# Mutating an antibody Fv against a DUF5615 domain-containing protein

The target was a DUF5615 domain-containing protein from Halobacteriales.

Target sequence: MAQLSFLADEHVKRSYIHALRGNGVDVVAVIEGDRTGQKDDVHLQRSSQRNLVVVTNDDDFVRLAQKQSHTGIVFYSEQNHDPSDFVTAIRRIDRFFSPDDMRNHVEWLENWL

Starting Fv, numbered sequentially along each chain: VH: QVQLVQSGAEVKKPGSSVKVSCKASGGSISRLAISWVRQAPGQGLEWMGWIVSYVDALNYAQKFQGRVIITADESSNTAYMELNSLKSEDTAVYYCAKLTPYFFIQPPKRNDKDLDIWGQGTMVTVSS VL: DIVLTQTPLSLPVSLGDQASISCRSSQSLVDILGENYLHWYLQKPGQSPKLLIYKASNRASGVPDRFSGSGSGTDFTLKISRVEAEDLGVYFCSQSVLRYPHTFGAGTKLELK

The predicted pose of the binder on its target:
Amino acid sequence: MAQLSFLADEHVKRSYIHALRGNGVDVVAVIEGDRTGQKDDVHLQRSSQRNLVVVTNDDDFVRLAQKQSHTGIVFYSEQNHDPSDFVTAIRRIDRFFSPDDMRNHVEWLENWL
Amino acid sequence: QVQLVQSGAEVKKPGSSVKVSCKASGGSISRLAISWVRQAPGQGLEWMGWIVSYVDALNYAQKFQGRVIITADESSNTAYMELNSLKSEDTAVYYCAKLTPYFFIQPPKRNDKDLDIWGQGTMVTVSS
Amino acid sequence: DIVLTQTPLSLPVSLGDQASISCRSSQSLVDILGENYLHWYLQKPGQSPKLLIYKASNRASGVPDRFSGSGSGTDFTLKISRVEAEDLGVYFCSQSVLRYPHTFGAGTKLELK
């Protein structure tokens, strides 16, 4: 059974989010705020409070998050994964890692393809 | 502590197949990232692929795609590597290894003694 | 594939000598977090390879402090400050950068003069 809950940031394609949910992955999509970006701080705080693993392809976000404690990040570098491959990798990560394993950890989606 | 023990040496004819076993103790084989690496006599190391069977993760090096089959059997706590259509250049020592997570998986930084674990190697000789 | 070029391929020494082995990569081994995915192994005669140094400069458990690794990006060095008899064997560099397959250098044989 799935152990992790995920927060997909605003850069994660809707096709990936749809495919993840269709395959039983617990994922919350970031609700886009206005252009000021102030809501992003609230979403990062909420992910930590809810023990959510952030799924992102934004390497600047990853570098910033690594300067502090976080509840885990799944990073991907390729923008054009087939949605079924994306789901497969996330499900492998979900089954392999506990929430404790993910604490302060960055895992690369491409390791699980 | 996990240990990996491999099957014994084999002598094979060209065109045949070999299946090398790798039995784990001190941990479940299905939850380990098991790689297969070979070394021809007097040569360097060559990675063949890996498996994490608990999550159905499996990868083959492109050179061996189509000839290698890597599996794991949880009930016997054993991983297997089968290499088909053997040629004389497949003569090598074949290793199974739990490679450290920084190859595939980043573990918590708590325990250096969970680093690499290698089987003892299995010599496979392919000759007519 | 990422090609690792080791020099020298053979390194004759006397016990007590300093030894230095180079590994050069065909492309950068650094990730977005600044970690270099270059590792060093020693294979003693008749034995399996044993990890010495991981991520360029970190000594594995039980490895004496006479072993040190350095370098970043494409150029890496393993040094042994005072060679002992137990250090004889073949040294391999290896890389585990994202994108499979993993590759190894051809090896450097450290042997007595």

Every structure and binding outcome described here was computed rather than measured.

Mutant 1 combined V to E at VH position 55 with I to D at VL position 32 and L to P at VL position 33. VH V55, in CDR-H2, lay against target R92, R95, F96 and W112, with a backbone hydrogen bond to R92. In CDR-L1, I32 contacted target D59, V62, F75 and W108 and had a backbone hydrogen bond to R63, while L33 met Q66 and V106. In silico, affinity fell far below that of the starting design, which remained the working design. No reliable binding arrangement emerged. Placing carboxylates against two partly hydrophobic patches was probably costly, and proline may have distorted CDR-L1, but the three effects could not be separated.

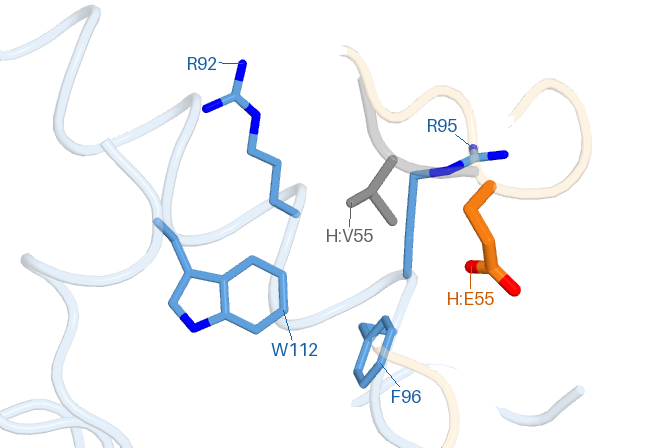
V to E at VH position 55 beside target R92, R95, F96 and W112, with the old side chain gray, the new one orange and target residues blue. Each close-up shows one of several predicted models, with close polar atoms joined by dashes; a bond that most other predictions lack is treated as absent in the text.

Mutant 2 changed A to L at VH position 57, where the CDR-H2 alanine touched the target's helical residues R92 and W112. Relative to the working design, the mutation strengthened the predicted association, and it was carried forward. Leucine kept both partners, while VH F103 gained contact with W112 and VL L33 with V62. The larger side chain plausibly covered more of the tryptophan ring and the aliphatic stem of the arginine.

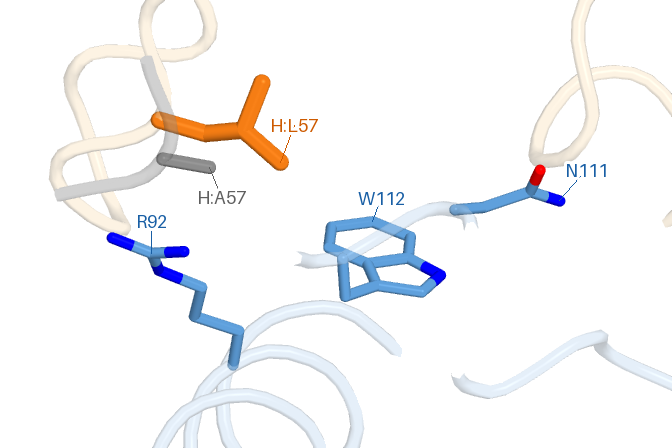
A to L at VH position 57, with target R92, N111 and W112.

Mutant 3 changed D to H at VH position 56, whose aspartate shared a backbone hydrogen bond with target R92. Here, predicted binding got worse, and the working design stayed as it was. Histidine preserved that bond, although a distant contact between VH K109 and target D100 disappeared. The local contacts did not explain the decline. Possibly a negative charge was useful near target R92 and R95, or aspartate better supported the loop's shape.

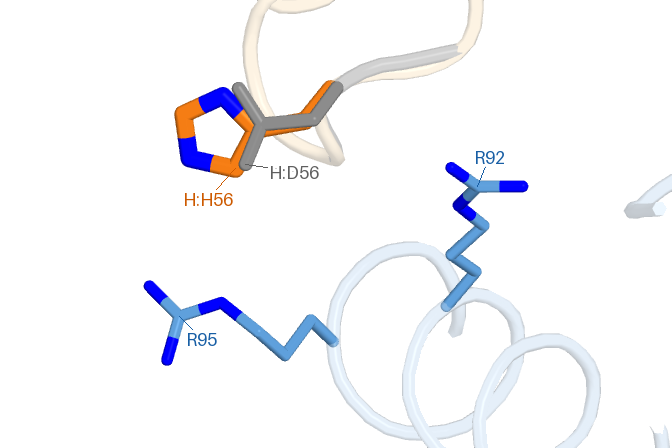
D to H at VH position 56, with target R92 and R95.

Mutant 4 changed K to L at VH position 113, a CDR-H3 site with no consistent target contact. Computationally, it bound comparably to the working design and was not kept. Leucine did not engage the target either. Elsewhere in the loop, I105 gained contact with target W112, F103 lost N111 and W112, and K109 lost D100. That such shifts made little difference suggested these contacts were individually dispensable.

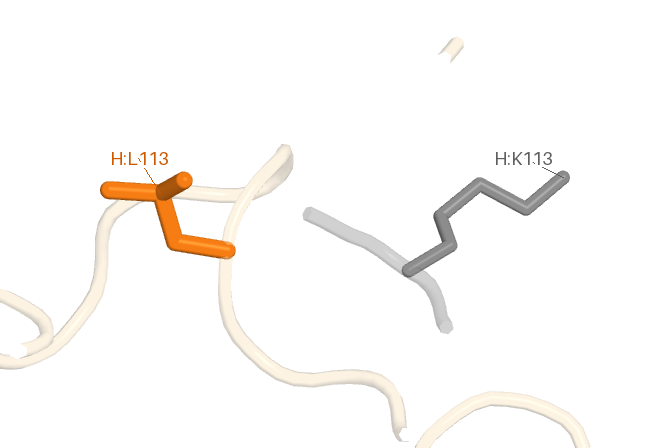
K to L at VH position 113, with the old binder overlaid on the new pose and no target residue near enough to draw.

Mutant 5 combined V to L at VH position 52, Y to K at VH position 102 and L to P at VL position 98. V52, in CDR-H2, touched target F96, and Y102, in CDR-H3, had no regular partner. L98, in CDR-L3, rested on target W108, E110 and N111. The computed interface was better, and this mutant became the working design. L52 reached both F96 and W112, K102 lay against N111 and formed a backbone hydrogen bond with it, and P98 retained W108 and N111. VH Y54 also gained F96, whereas VH K109 lost D100, VL D31 lost W108 and VL L33 lost V106. Fuller coverage of the aromatic pair and the added hydrogen bond were both plausible reasons, but no single mutation could be credited.

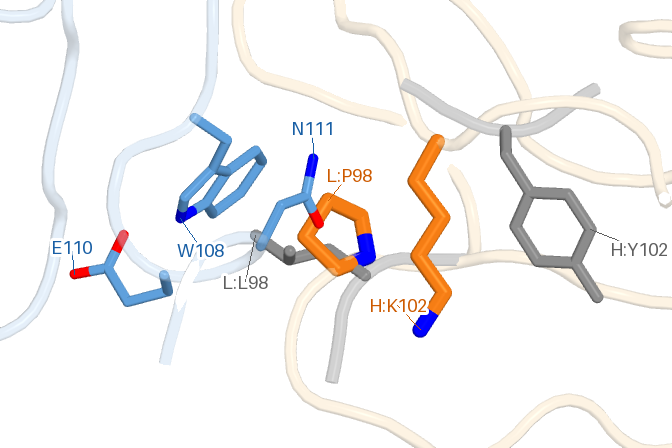
L to P at VL position 98 and Y to K at VH position 102, with target W108, E110 and N111.

Mutant 6 combined R to T at VH position 110, N to S at VH position 111 and L to I at VL position 33. Neither CDR-H3 residue regularly met the target, while VL L33 now lay along the helix bearing target V62, R63 and Q66. Once these mutations were made, the modelled interaction was preserved at about the same level, and they were not retained. The new VH residues stayed out of contact, and I33 touched only Q66. The leucine's wider reach apparently mattered little.

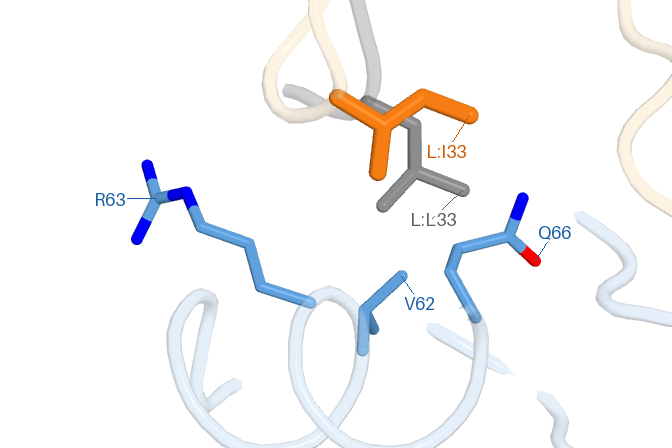
L to I at VL position 33, with target V62, R63 and Q66.

Mutant 7 paired K to R at VH position 109 with R to T at VH position 110 and L to I at VL position 33. Of the original residues, only VL L33 had steady partners, target V62, R63 and Q66. In silico, affinity was on par with the working design, which was left unchanged. R109 grazed target D100, T110 found no partner, and I33 again kept only Q66, while VL D31 regained W108. The arginine's approach to the aspartate was probably too marginal to help.

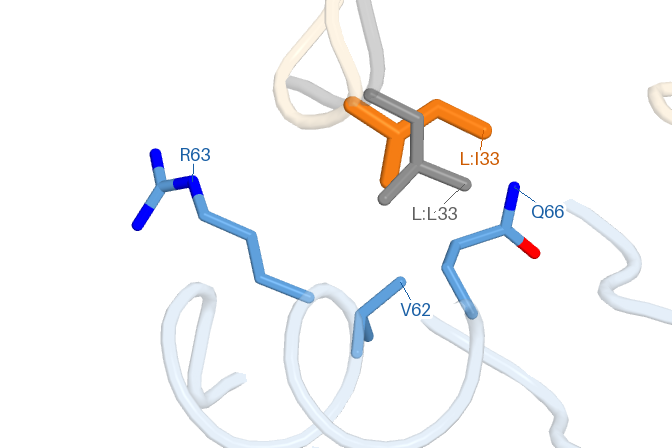
L to I at VL position 33, shown against target V62, R63 and Q66.

Mutant 8 carried three VH mutations: Y to P at position 54, V to D at position 55 and I to K at position 105. Y54 lay against target R95 and F96, with a backbone hydrogen bond to R95. V55 occupied the patch formed by R92, R95, F96 and W112, and I105 touched V106 on a target strand. Relative to the working design, the predicted association was greatly weakened, and the mutant was discarded. The complex could not be modelled with confidence. Proline removed an aromatic ring and constrained the backbone, while the other mutations put charges at hydrophobic contacts. Any of these could have contributed.

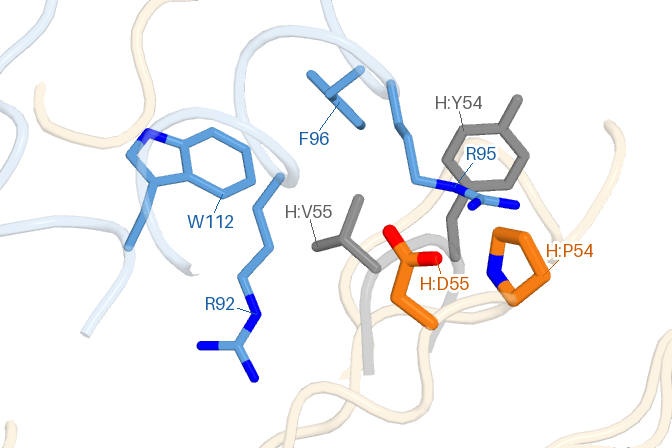
V to D at VH position 55 and Y to P at VH position 54, with target R92, R95, F96 and W112.

Mutant 9 changed F to M at VH position 103, where the CDR-H3 phenylalanine rested on target E107. Predicted binding stayed about where it was, so phenylalanine remained. Methionine only brushed E107, N111 and W112, suggesting that an aromatic ring was not essential here.

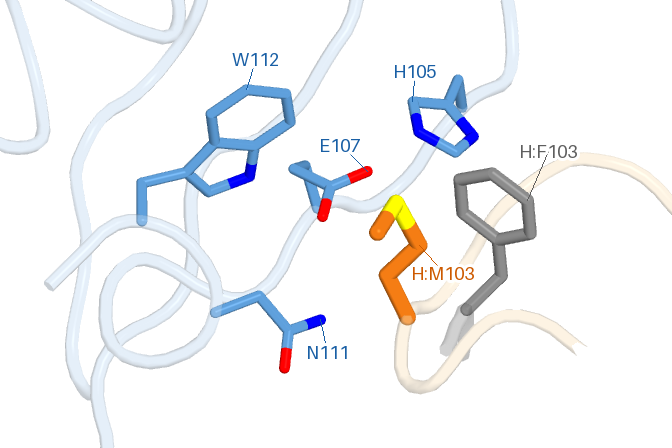
F to M at VH position 103, with target H105, E107, N111 and W112.

Mutant 10 changed K to R at VH position 109 alone, replacing a lysine that had no lasting target contact. Computationally, it bound much like the working design and was set aside. Arginine formed no lasting contact either, consistent with an exchange of one positive side chain for another outside the main interface.

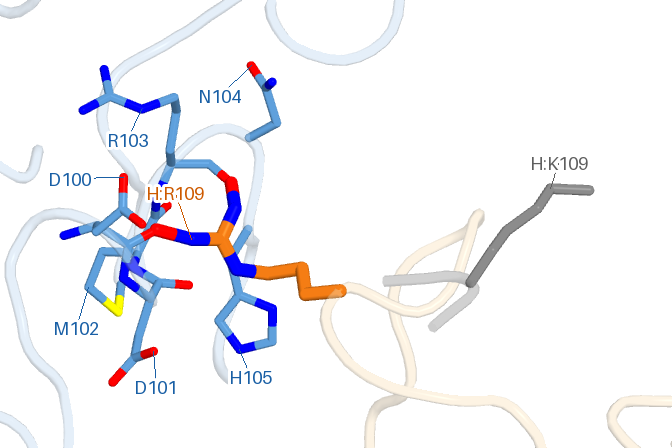
K to R at VH position 109, with the old binder overlaid on the new pose and target residues D100 through H105 drawn.

Mutant 11 changed W to N at VH position 50, a CDR-H2 tryptophan that made only glancing contact with target N111. The computed interface was far worse, and the tryptophan was retained. No dependable pose was found. So faint a contact did not account for the loss. The large ring may instead have supported the neighboring binding loops, a role that a small polar asparagine would fill poorly.

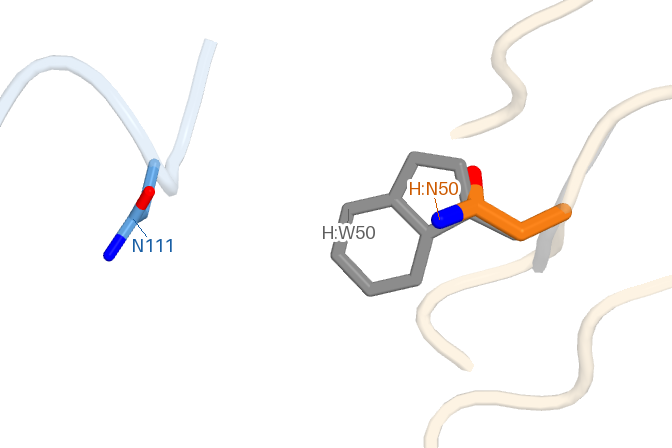
W to N at VH position 50 near target N111, with the mutant overlaid on the earlier design's pose.

Mutant 12 combined Y to D at VH position 54, V to Q at VH position 55 and R to S at VL position 99. Y54 contacted target R95 and F96, V55 contacted R92, R95, F96 and W112, and VL R99, in CDR-L3, lay against E110. Once these mutations were made, the modelled interaction was severely undermined, and the working design stood. D54 had no stable contact. Q55 kept R92 and F96, along with the backbone bond, and hydrogen-bonded to R95, but it no longer reached W112. S99 only skimmed E110 and N111, and VH K102 stopped packing against N111. The new polar bond apparently could not offset the lost packing, though the blame could not be assigned to one mutation.

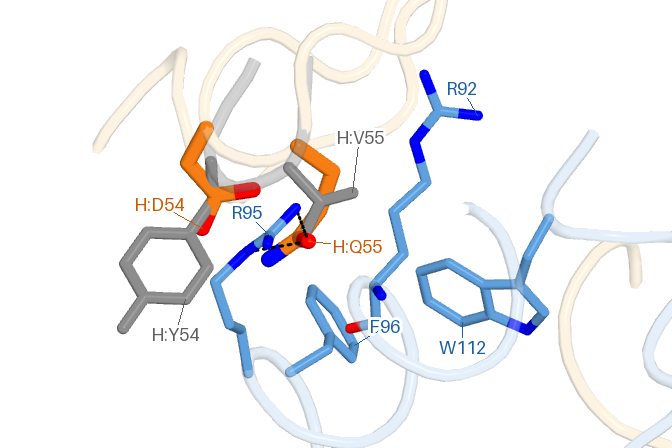
V to Q at VH position 55 and Y to D at VH position 54, with target R92, R95, F96 and W112.

Mutant 13 combined K to R at VH position 109, K to L at VH position 113 and L to I at VL position 33. Both lysines lacked steady partners, and L33 touched target V62, R63 and Q66. In silico, affinity roughly matched that of the working design, and nothing was carried forward. Neither new VH residue engaged the target, I33 met only Q66, and VL R99 gained a hydrogen bond to target S77. Mutations that had been tolerated before thus offered no evident benefit together.

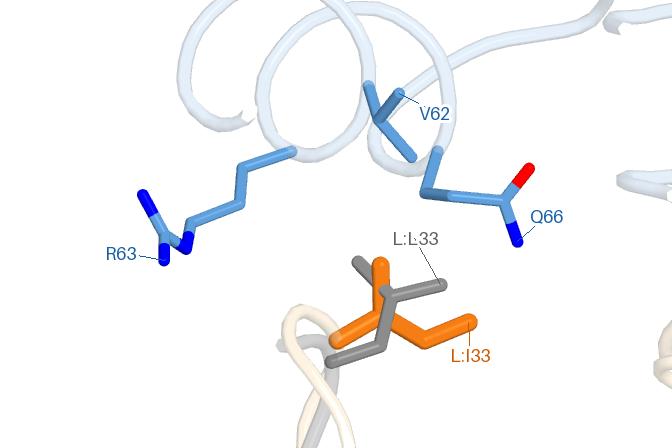
L to I at VL position 33, beside target V62, R63 and Q66.

Mutant 14 changed L to E at VH position 57, where leucine lay against target R92 and W112. Relative to the working design, this sharply weakened the predicted association, so leucine stayed. The model produced no trustworthy pose. Glutamate might seem a natural partner for R92, but it would also place a charge against the tryptophan. Since leucine outperformed both alanine and glutamate, the site appeared to favor nonpolar bulk.

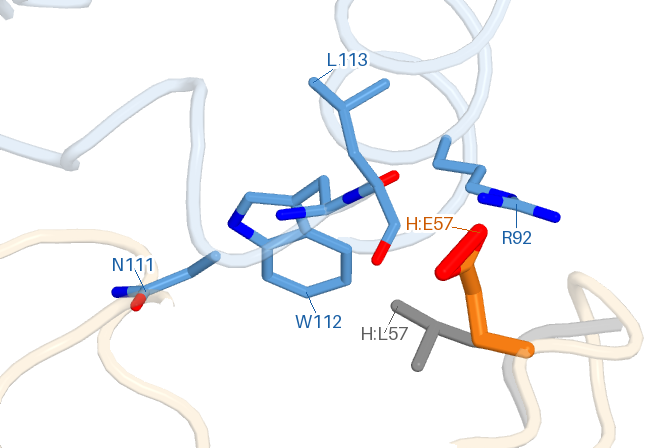
L to E at VH position 57, with target R92, N111, W112 and L113 and the mutant overlaid on the earlier design's pose.

Mutant 15 changed I to Q at VH position 105, whose isoleucine touched target V106. Predicted binding remained about level, and the mutation was not adopted. Glutamine settled against target H105 instead, suggesting that this position could accept a neutral polar side chain by switching partners.

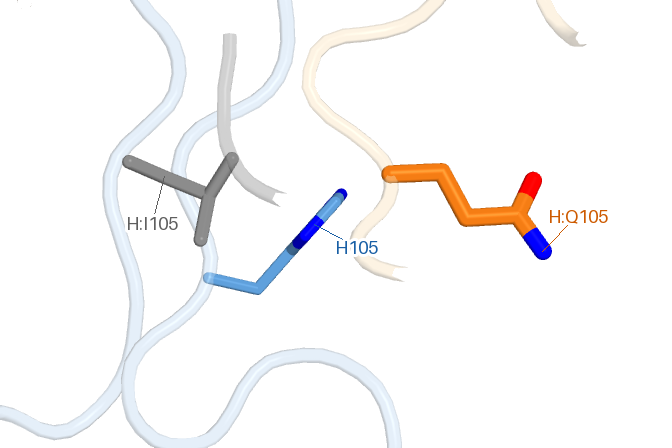
I to Q at VH position 105 beside target H105, with the old binder overlaid on the new pose.

The best design overall was mutant 5, carrying V to L at VH position 52, A to L at VH position 57, Y to K at VH position 102 and L to P at VL position 98. It was predicted to bind far better than the starting Fv, although confidence in its modelled interface was only moderate.

Final sequence: VH: QVQLVQSGAEVKKPGSSVKVSCKASGGSISRLAISWVRQAPGQGLEWMGWILSYVDLLNYAQKFQGRVIITADESSNTAYMELNSLKSEDTAVYYCAKLTPKFFIQPPKRNDKDLDIWGQGTMVTVSS VL: DIVLTQTPLSLPVSLGDQASISCRSSQSLVDILGENYLHWYLQKPGQSPKLLIYKASNRASGVPDRFSGSGSGTDFTLKISRVEAEDLGVYFCSQSVPRYPHTFGAGTKLELK

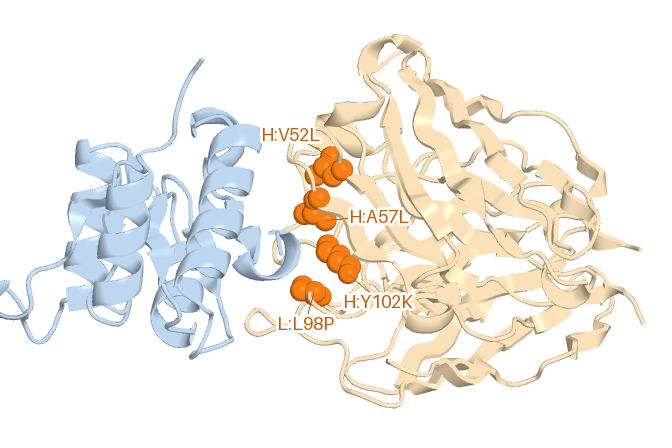
The whole final complex, with the target pale blue, the binder pale orange and the side chains that differ from the start shown as orange spheres.

The predictions favored a binder that covered target F96 and W112, together with neighboring R92 and R95, using largely nonpolar CDR-H2 side chains. In VH, that meant leucine at 52 and 57, tyrosine at 54 and valine at 55, with the clearest evidence at 57. They also favored keeping VH D56 and W50, whose value their direct contacts did not explain. Around this core, VH R31 hydrogen-bonded to the backbone of F96, VH K102 engaged N111, and VL P98 met W108 and N111. VL I32 covered a second patch at target D59, V62 and F75, though it was never mutated alone.

The models tolerated methionine at VH 103, glutamine at VH 105, isoleucine at VL 33 and the substitutions tried at VH 109, 110, 111 and 113, without clear gain. They disfavored glutamate at VH 57, asparagine at VH 50, histidine at VH 56, and every combination that made VH 55 acidic or polar. Despite the target's nearby arginines, the predictions favored keeping hydrophobic cover over its aromatic patch rather than trading that cover for negative charge.